Scientist: The site on repressor protein C2 mixes aromatic and aliphatic side chains with exposed backbone and many acidic residues. How does a small helical binder cover the greasy parts while satisfying the polar ones?

The target sequence is: MNAHWLATGDGEIGLGVGNVEVGPDIKGRIPLINWVQAGDWTEIAEGFAHEDAEEWREVTGKAHEGCFALRVKGDSMENPSGKKSIPEGAVIVVDPELPYSSGSLVVARLDDSKEATFKQLVIDGEQKYLKPLNPQYPAIPINGNCTIIGVVRQAIIDFW

The starting 63-residue minibinder is: SEGLSEEERLARMRELRQRMRALRERARGARLTDEEQAEYQAAMRALFRAYMRLLYERARARQ

Co-folded model of the target and the binder:
């Protein structure tokens, strides 16, 4: 698990004095966008084309220029008793180019929702579901109008 | 793709958005067929790639 930025502990992604690693300009950085920007593609050409990312985040994983980040909202992917748990406030790195399969953690848009959602894709025969990792939430059957925006390749948890 | 001006990239994004909108309007709220859904998803991915490239190009211009 890519747990967090450990270099300095100075908040987001920090560099310590006296042992500074040269940060890349935009290489190694990905745009942090919001859930509406991730999900509302009918507005991208007109409204969102003039908006910049909320910020640019340095990452240490295998991110590339096509990746983006989202901050997890809500607790539907928290599962403290499970093998995977992604808490509210974590930053997920999403890769639109990775292939997905059953079990993949995905960012998807259902039907005409204005926002994307973060769930586990489950494929059981011809039936497909978006499953929260938190068992207190119901799985959401996919009945045809679902766009997989990308596969989550890491989650970054900042403790400060 | 590489080499597009910002204006050209915005025009490509508008074309992709219009195609997506046309698919949804033709369906008039009905569920898209599997073929239509695949076409919609391909256009959405292309639109998102174009948007990401726009963000990166603007960020690079500020260096």
């Amino acid at each position: 698990m890519n747990a967090h930025w450990l270099a300095t502990g100075d908040g987001e992604i920090g560099l310590g004095v006296g042992n500074v690693e040269v940060g890349p300009d935009i290489k190694g950085r990905i745009p942090l966008i919001n859930w509406v920007q991730a999900g509302d593609w009918t507005e991208i050409a007109e409204g969102f084309a003039h908006e910049d990312a909320e910020e640019w985040r340095e990452v240490t994983g295998k991110a590339h220029e096509g990746c983006f980040a989202l901050r997890v909202k809500g607790d539907s992917m928290e599962n403290p008793s499970g093998k995977k748990s992604i808490p509210e406030g974590a930053v997920i790195v999403v890769d639109p180019e990775l292939p997905y399969s059953s079990g993949s953690l995905v960012v998807a848009r259902l039907d005409d929702s204005k926002e994307a959602t973060f769930k586990q894709l489950v494929i059981d025969g011809e039936q497909k579901y978006l499953k929260p990792l938190n068992p207190q939430y119901p799985a959401i059957p996919i009945n045809g109008n679902c766009t997989i925006i990308g596969v989550v390749r890491q989650a970054i948890i900042d403790f400060w | 793709s590489e080499g597009l001006s910002e204006e050209e990239r915005l025009a490509r994004m508008r074309e992709l958005r219009q195609r997506m909108r046309a698919l949804r309007e033709r369906a008039r709220g009905a569920r898209l067929t599997d073929e239509e859904q695949a076409e919609y998803q391909a256009a959405m991915r292309a639109l998102f790639r174009a948007y990401m490239r726009l963000l990166y190009e603007r960020a690079r211009a500020r260096q």

Colleague: Its second helix makes most of the contacts, with some help from the first. All the structures and binding effects here come from computation, not measurement. Each step makes substitutions in the reference, meaning the best binder so far, and is compared with it.

Scientist: What does Met52→Ile do, in the second helix?

Colleague: The result is expected to be a stronger binder, and it becomes the reference. Met52 touches the target's Phe68. Ile52 keeps that contact and adds the target's Gly66, which the binder's Tyr56 now reaches too. A compact, branched hydrocarbon probably fits this patch more snugly than flexible methionine.

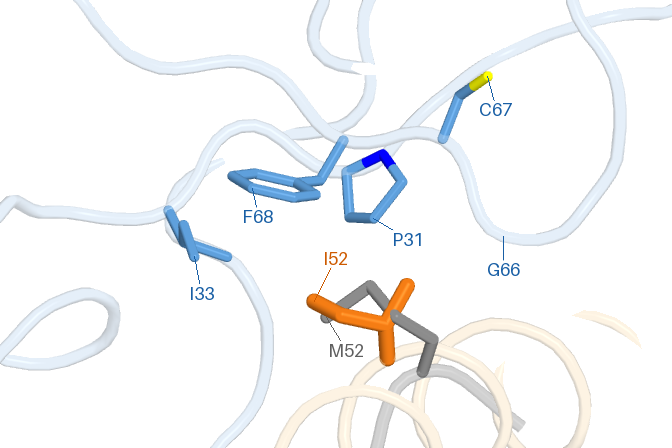
Met52→Ile near the target's Ile33, Gly66 and Phe68, with the old side chain gray, the new one orange and target residues blue. In every panel, a dashed line is a polar contact in that particular model; the text follows the consensus of the predictions, so the two can differ.

Scientist: And Tyr51→His together with Ile52→Gln?

Colleague: A much weaker binder is expected, so the reference stays. In the reference, Tyr51 lies against the target's Phe48 and hydrogen-bonds to its Gln37 and Glu51 backbone, while Ile52 covers the Phe68 patch. The variant cannot be placed reliably, so its contacts are unknown. Losing nonpolar surface at two neighbouring positions may be the cause, but their effects cannot be separated.

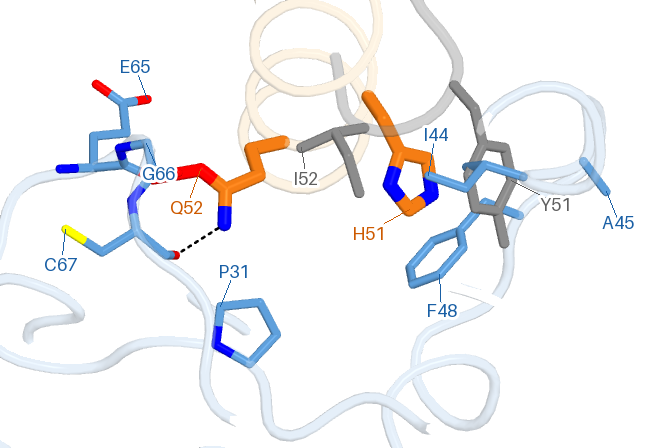
Tyr51→His and Ile52→Gln beside the target's Pro31, Phe48 and Gly66.

Scientist: What about Leu10→Met, in the first helix?

Colleague: Predicted binding is about the same, and Leu10 stays. Leucine only grazes the target's Ala49, whereas the longer methionine rests against its Ala49 and His50. That extra contact apparently adds little.

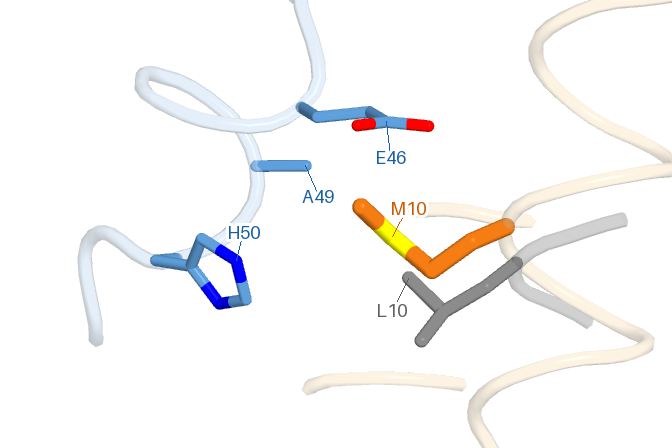
Leu10→Met near the target's Glu46, Ala49 and His50.

Scientist: How does Arg62→His fare, at the end of the second helix?

Colleague: It is expected to bind about as well, and is not kept. Arg62 forms a salt bridge with the target's Asp52, while histidine finds no lasting partner. The bridge seems dispensable, perhaps because water competes for charges at the edge of an interface.

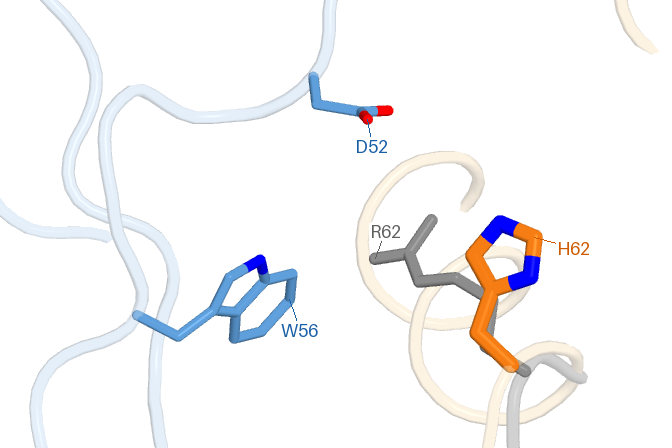
Arg62→His near the target's Asp52 and Trp56.

Scientist: What happens with Ser1→Lys, at the binder's amino terminus?

Colleague: No real change in binding is expected, so the reference stands. Serine brushes the target's Glu65, and lysine makes no stable contact. Elsewhere, the binder's Met20 gains the target's Trp41 and its Tyr56 loses the target's Gly66, with no evident net effect.

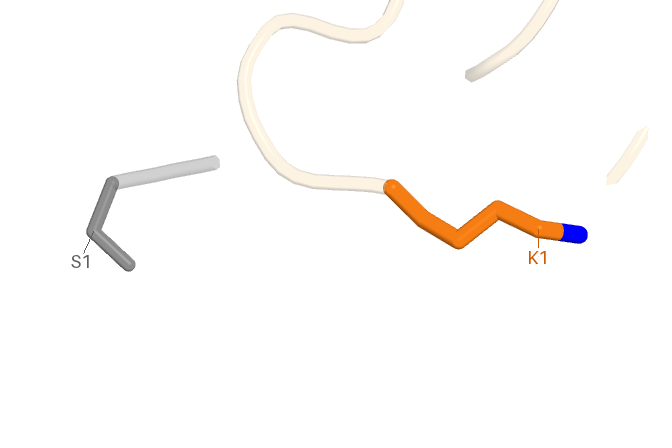
Ser1→Lys, with the old binder laid onto the new pose and no target residue close enough to draw.

Scientist: And Arg58→Glu, a charge reversal in the second helix?

Colleague: This too is expected to be a comparable binder, and Arg58 remains. Arginine hydrogen-bonds to the backbone of the target's Ala49. Glutamate gives up that bond and sits near the target's Asp52, which carries the same charge. The contacts suggest a penalty, so they don't explain the outcome.

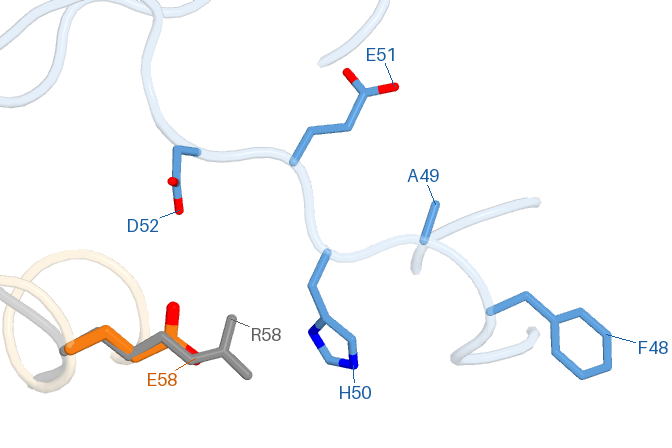
Arg58→Glu beside the target's Ala49, Glu51 and Asp52.

Scientist: Suppose a step combines Tyr51→Glu, Arg53→Phe and Tyr56→Ala?

Colleague: That is expected to be a weaker binder, and it is set aside. Tyr56 spans the target's Pro31, Trp56, Glu65 and Gly66 and hydrogen-bonds to its Cys67 backbone. Alanine, in a shifted pose, touches only the target's Ile26. Glu51 trades tyrosine's hydrogen bonds for new ones to the target's Phe48 and Ala49 backbone, and position 53 has little contact either way. Removing two rings plausibly costs packing, though no single substitution can be blamed.

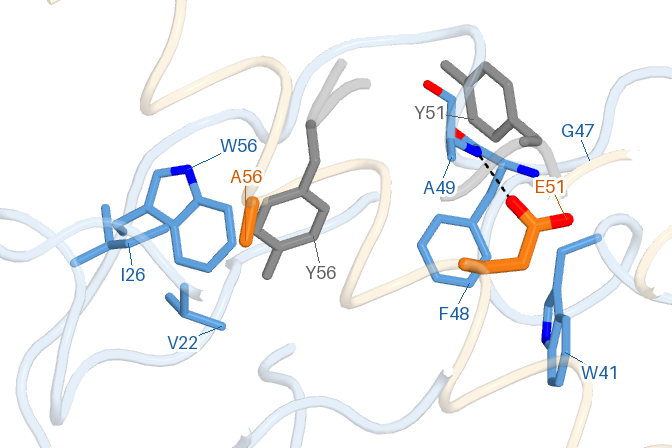
Tyr51→Glu and Tyr56→Ala among the target's Ile26, Phe48, Ala49 and Trp56.

Scientist: What comes of Ile52→Arg, Arg62→Lys and Gln63→Leu?

Colleague: The design is expected to be a far weaker binder, and none of these carries forward. Arg52 leaves the target's Gly66 and Phe68 for its Trp56 and a salt bridge with its Glu65. The pose moves, and the binder's Tyr56 loses the target's Pro31 and Glu65. Lys62 preserves the bridge to the target's Asp52, and Leu63 meets its Gly23. I suspect the new charge pair poorly replaces the nonpolar fit at 52, although it is one change of three.

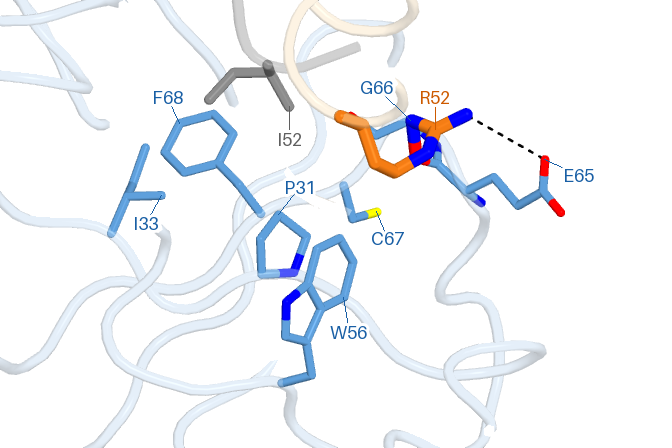
Ile52→Arg near the target's Trp56, Glu65, Gly66 and Phe68.

Scientist: How about Arg49→Thr with Tyr56→Arg?

Colleague: Expect a weaker binder, leaving the reference in place. Threonine loses the hydrogen bond from Arg49 to the target's Pro96 backbone. Arg56 still touches the target's Trp56 and Glu65 and bonds to its Arg29 and Glu65 backbone, but gives up Pro31, Gly66 and Cys67 there. Either the lost bond at 49 or the lost ring at 56 could account for it.

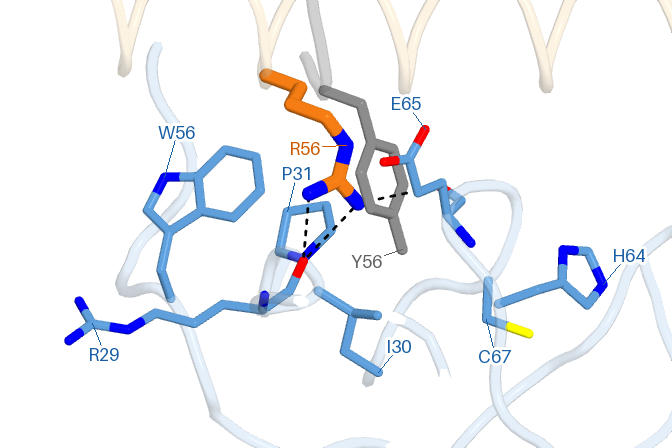
Tyr56→Arg beside the target's Arg29, Pro31, Trp56 and Glu65.

Scientist: And Arg24→Ser, in the first helix, with Ile52→His?

Colleague: This pair is also expected to give a weaker binder, and is dropped. Position 24 has little contact before or after. His52 reaches the target's Pro31, Trp56 and Glu65 and bonds to its Gly66 and Cys67 backbone, but leaves Phe68. The pose shifts, and the binder's Tyr56 loses the target's Pro31. Glutamine, arginine and histidine at 52 all appear in poorer designs, suggesting a nonpolar preference, though each comes with other substitutions.

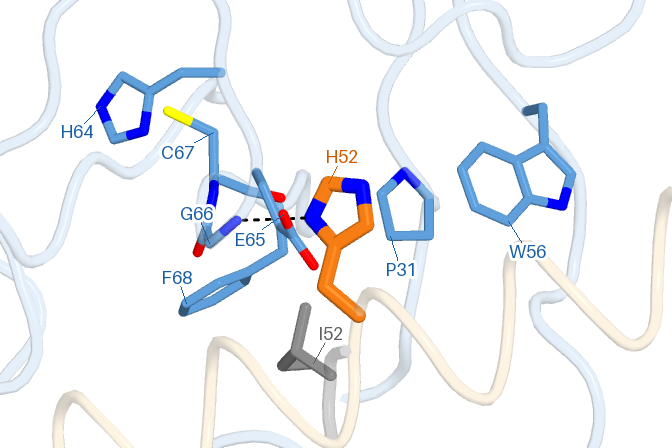
Ile52→His near the target's Pro31, Trp56, Cys67 and Phe68.

Scientist: What do Arg21→Thr, Gln41→Asp and Arg62→Tyr do together?

Colleague: Expected binding hardly moves, so the reference is unchanged. Gln41 rests against the target's Thr147. Aspartate hydrogen-bonds to that threonine but approaches the target's negative Asp111. Tyr62 loses the bridge to the target's Asp52, while the binder's Arg17 gains one with its Glu46. Neither residue at 21 holds a contact. Gains and losses may cancel.

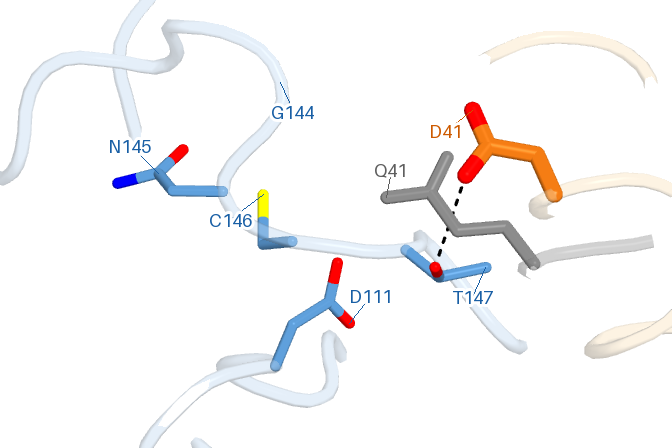
Gln41→Asp near the target's Asp111 and Thr147.

Scientist: What is the effect of Ala50→Ser with Tyr51→Phe?

Colleague: The design is expected to be a stronger binder, and this new reference carries both. Position 50 has no persistent target contact either way. Phe51 keeps the ring against the target's Phe48 and now rests on its Gln37, giving up tyrosine's two hydrogen bonds. The binder's Ala59 also gains the target's Ile26. The ring may matter more than the hydroxyl, which must shed water to bond, but a contribution from Ser50 cannot be excluded.

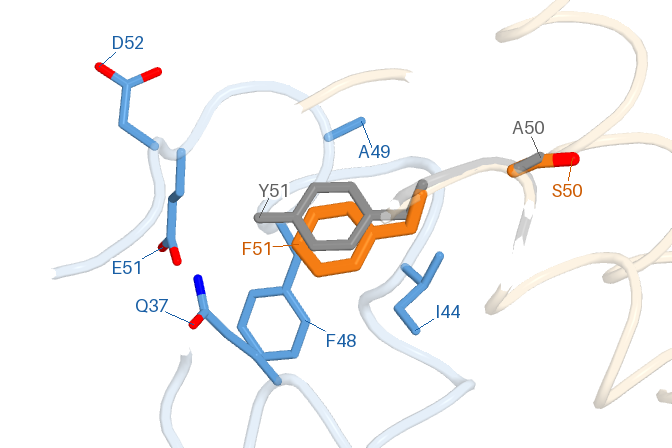
Ala50→Ser and Tyr51→Phe beside the target's Gln37, Phe48 and Glu51.

Scientist: And Met44→Glu, earlier in the second helix?

Colleague: It is expected to be neither a stronger nor a weaker binder, and is not adopted. Methionine touches the target's Trp41, Arg109 and Thr147. Glutamate still touches the tryptophan, forms a salt bridge with the arginine and hydrogen-bonds to the threonine. Those bonds may only repay the cost of pulling a carboxylate out of water.

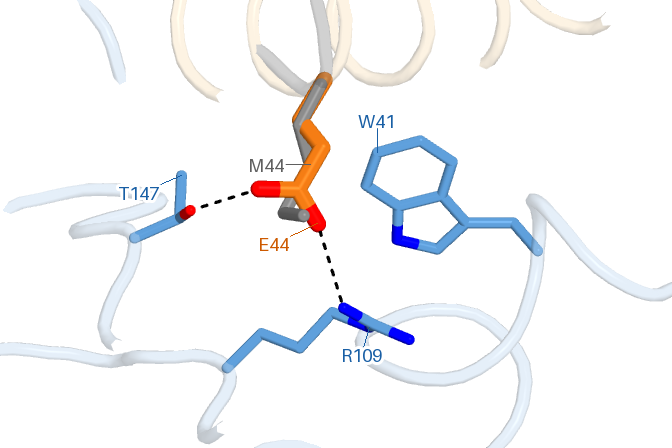
Met44→Glu among the target's Trp41, Arg109 and Thr147.

Scientist: What if Met44→Glu comes with Arg45→Gln and Phe48→Val?

Colleague: Together they are expected to make a stronger binder, and all three enter the reference. Glu44 again bonds to the target's Arg109 and Thr147, despite lying near its Asp40. Gln45 keeps arginine's contact with that threonine and adds a hydrogen bond to the target's Ile148 backbone. The binder's Phe48 touches the target's Ile33, Ala38, Trp41, Phe68 and Ile149, while valine retains only Ile149. Meanwhile the binder's Arg17 gains bonds to the target's Trp41 and Ile44 backbone. The smaller side chain may let the helices settle differently. Since Glu44 alone is neutral, the gain seems to need Gln45, Val48 or both.

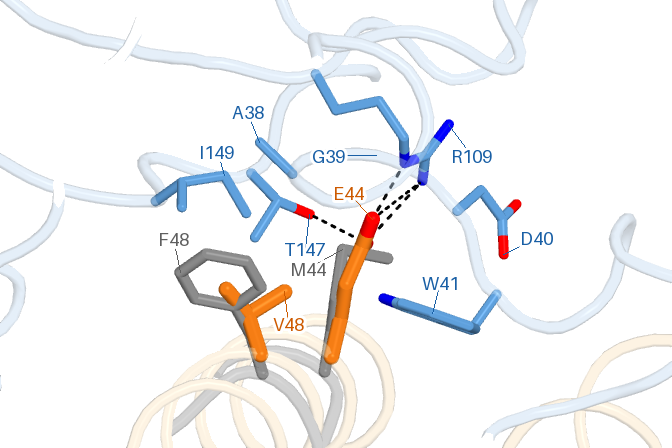
Met44→Glu and Phe48→Val near the target's Asp40, Trp41, Arg109, Thr147 and Ile149.

Scientist: How do Arg31→Pro, Gln37→Ala and Phe51→Tyr turn out?

Colleague: A weaker binder is expected, and the reference holds. Proline, in the loop between the helices, removes the bond from Arg31 to the target's Asn143 backbone. The binder's position 37 only skims the surface either way. Tyr51 regains its bonds to the target's Gln37 and Glu51 backbone, but the binder's Arg17 loses both of its backbone bonds. This fits a preference for Phe51, though proline could equally be responsible.

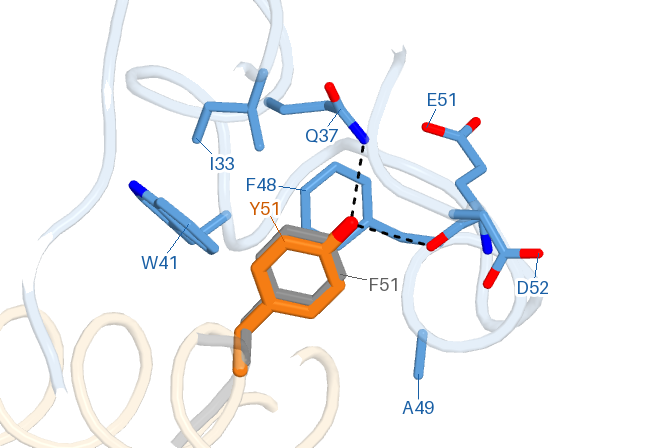
Phe51→Tyr beside the target's Gln37, Trp41, Phe48 and Glu51.

Scientist: And Arg49→Phe?

Colleague: It is expected to be a weaker binder, so Arg49 stays. Arginine lies along the target's Pro96 and hydrogen-bonds to its backbone. Phenylalanine cannot donate that bond and only grazes the target's Ala3. The binder's Arg24 also loses its links to the target's Asp40 and Thr42, and Arg17 its bond to the target's Trp41. As with Thr49, losing the Pro96 bond is a plausible cause.

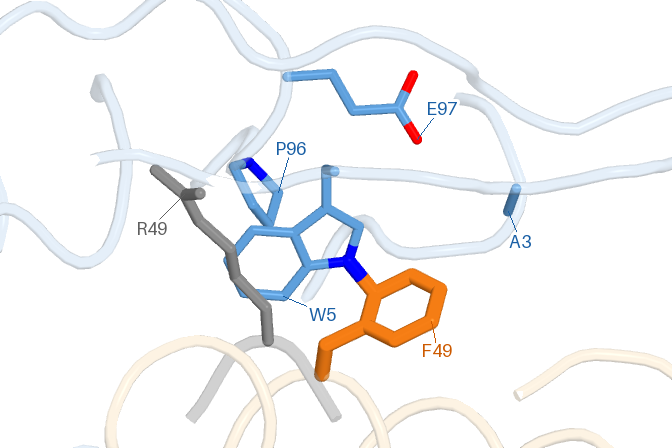
Arg49→Phe near the target's Ala3, Pro96 and Glu97.

Scientist: Which design comes out best overall?

Colleague: The one with Met44→Glu, Arg45→Gln, Phe48→Val, Ala50→Ser, Tyr51→Phe and Met52→Ile. It is expected to be a far stronger binder than the start, and its interface is modelled with confidence.

Its sequence is: SEGLSEEERLARMRELRQRMRALRERARGARLTDEEQAEYQAAEQALVRSFIRLLYERARARQ

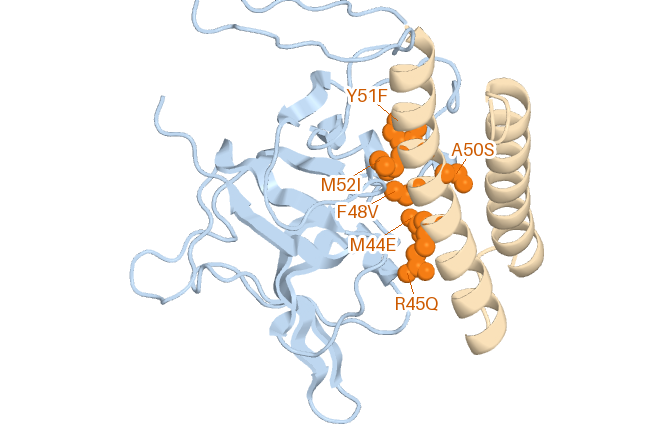
The whole final complex, with the target pale blue, the binder pale orange and side chains that differ from the start as orange spheres.

Scientist: So what does this target want from a binder?

Colleague: The predictions favor a nonpolar centre on the second helix: isoleucine at 52 against the target's Ile33, Gly66 and Phe68, phenylalanine at 51 against its Gln37 and Trp41, and tyrosine at 56 across its Pro31 and Trp56. Of these, only the gain from Ile52 is isolated.

Alongside that centre they favor side chains that bond to target backbone, most clearly Arg49 reaching the target's Pro96. Glu44, Gln45 and Val48 are favored as a set, facing the target's Arg109 and its Thr147 to Ile149 strand, with Arg17 anchoring the first helix. Positions 1, 10, 58 and 62 look tolerant.

The predictions argue against polar or charged residues at 52, removing the rings at 51 or 56, and giving up Arg49. An added salt bridge is not enough by itself to improve expected binding.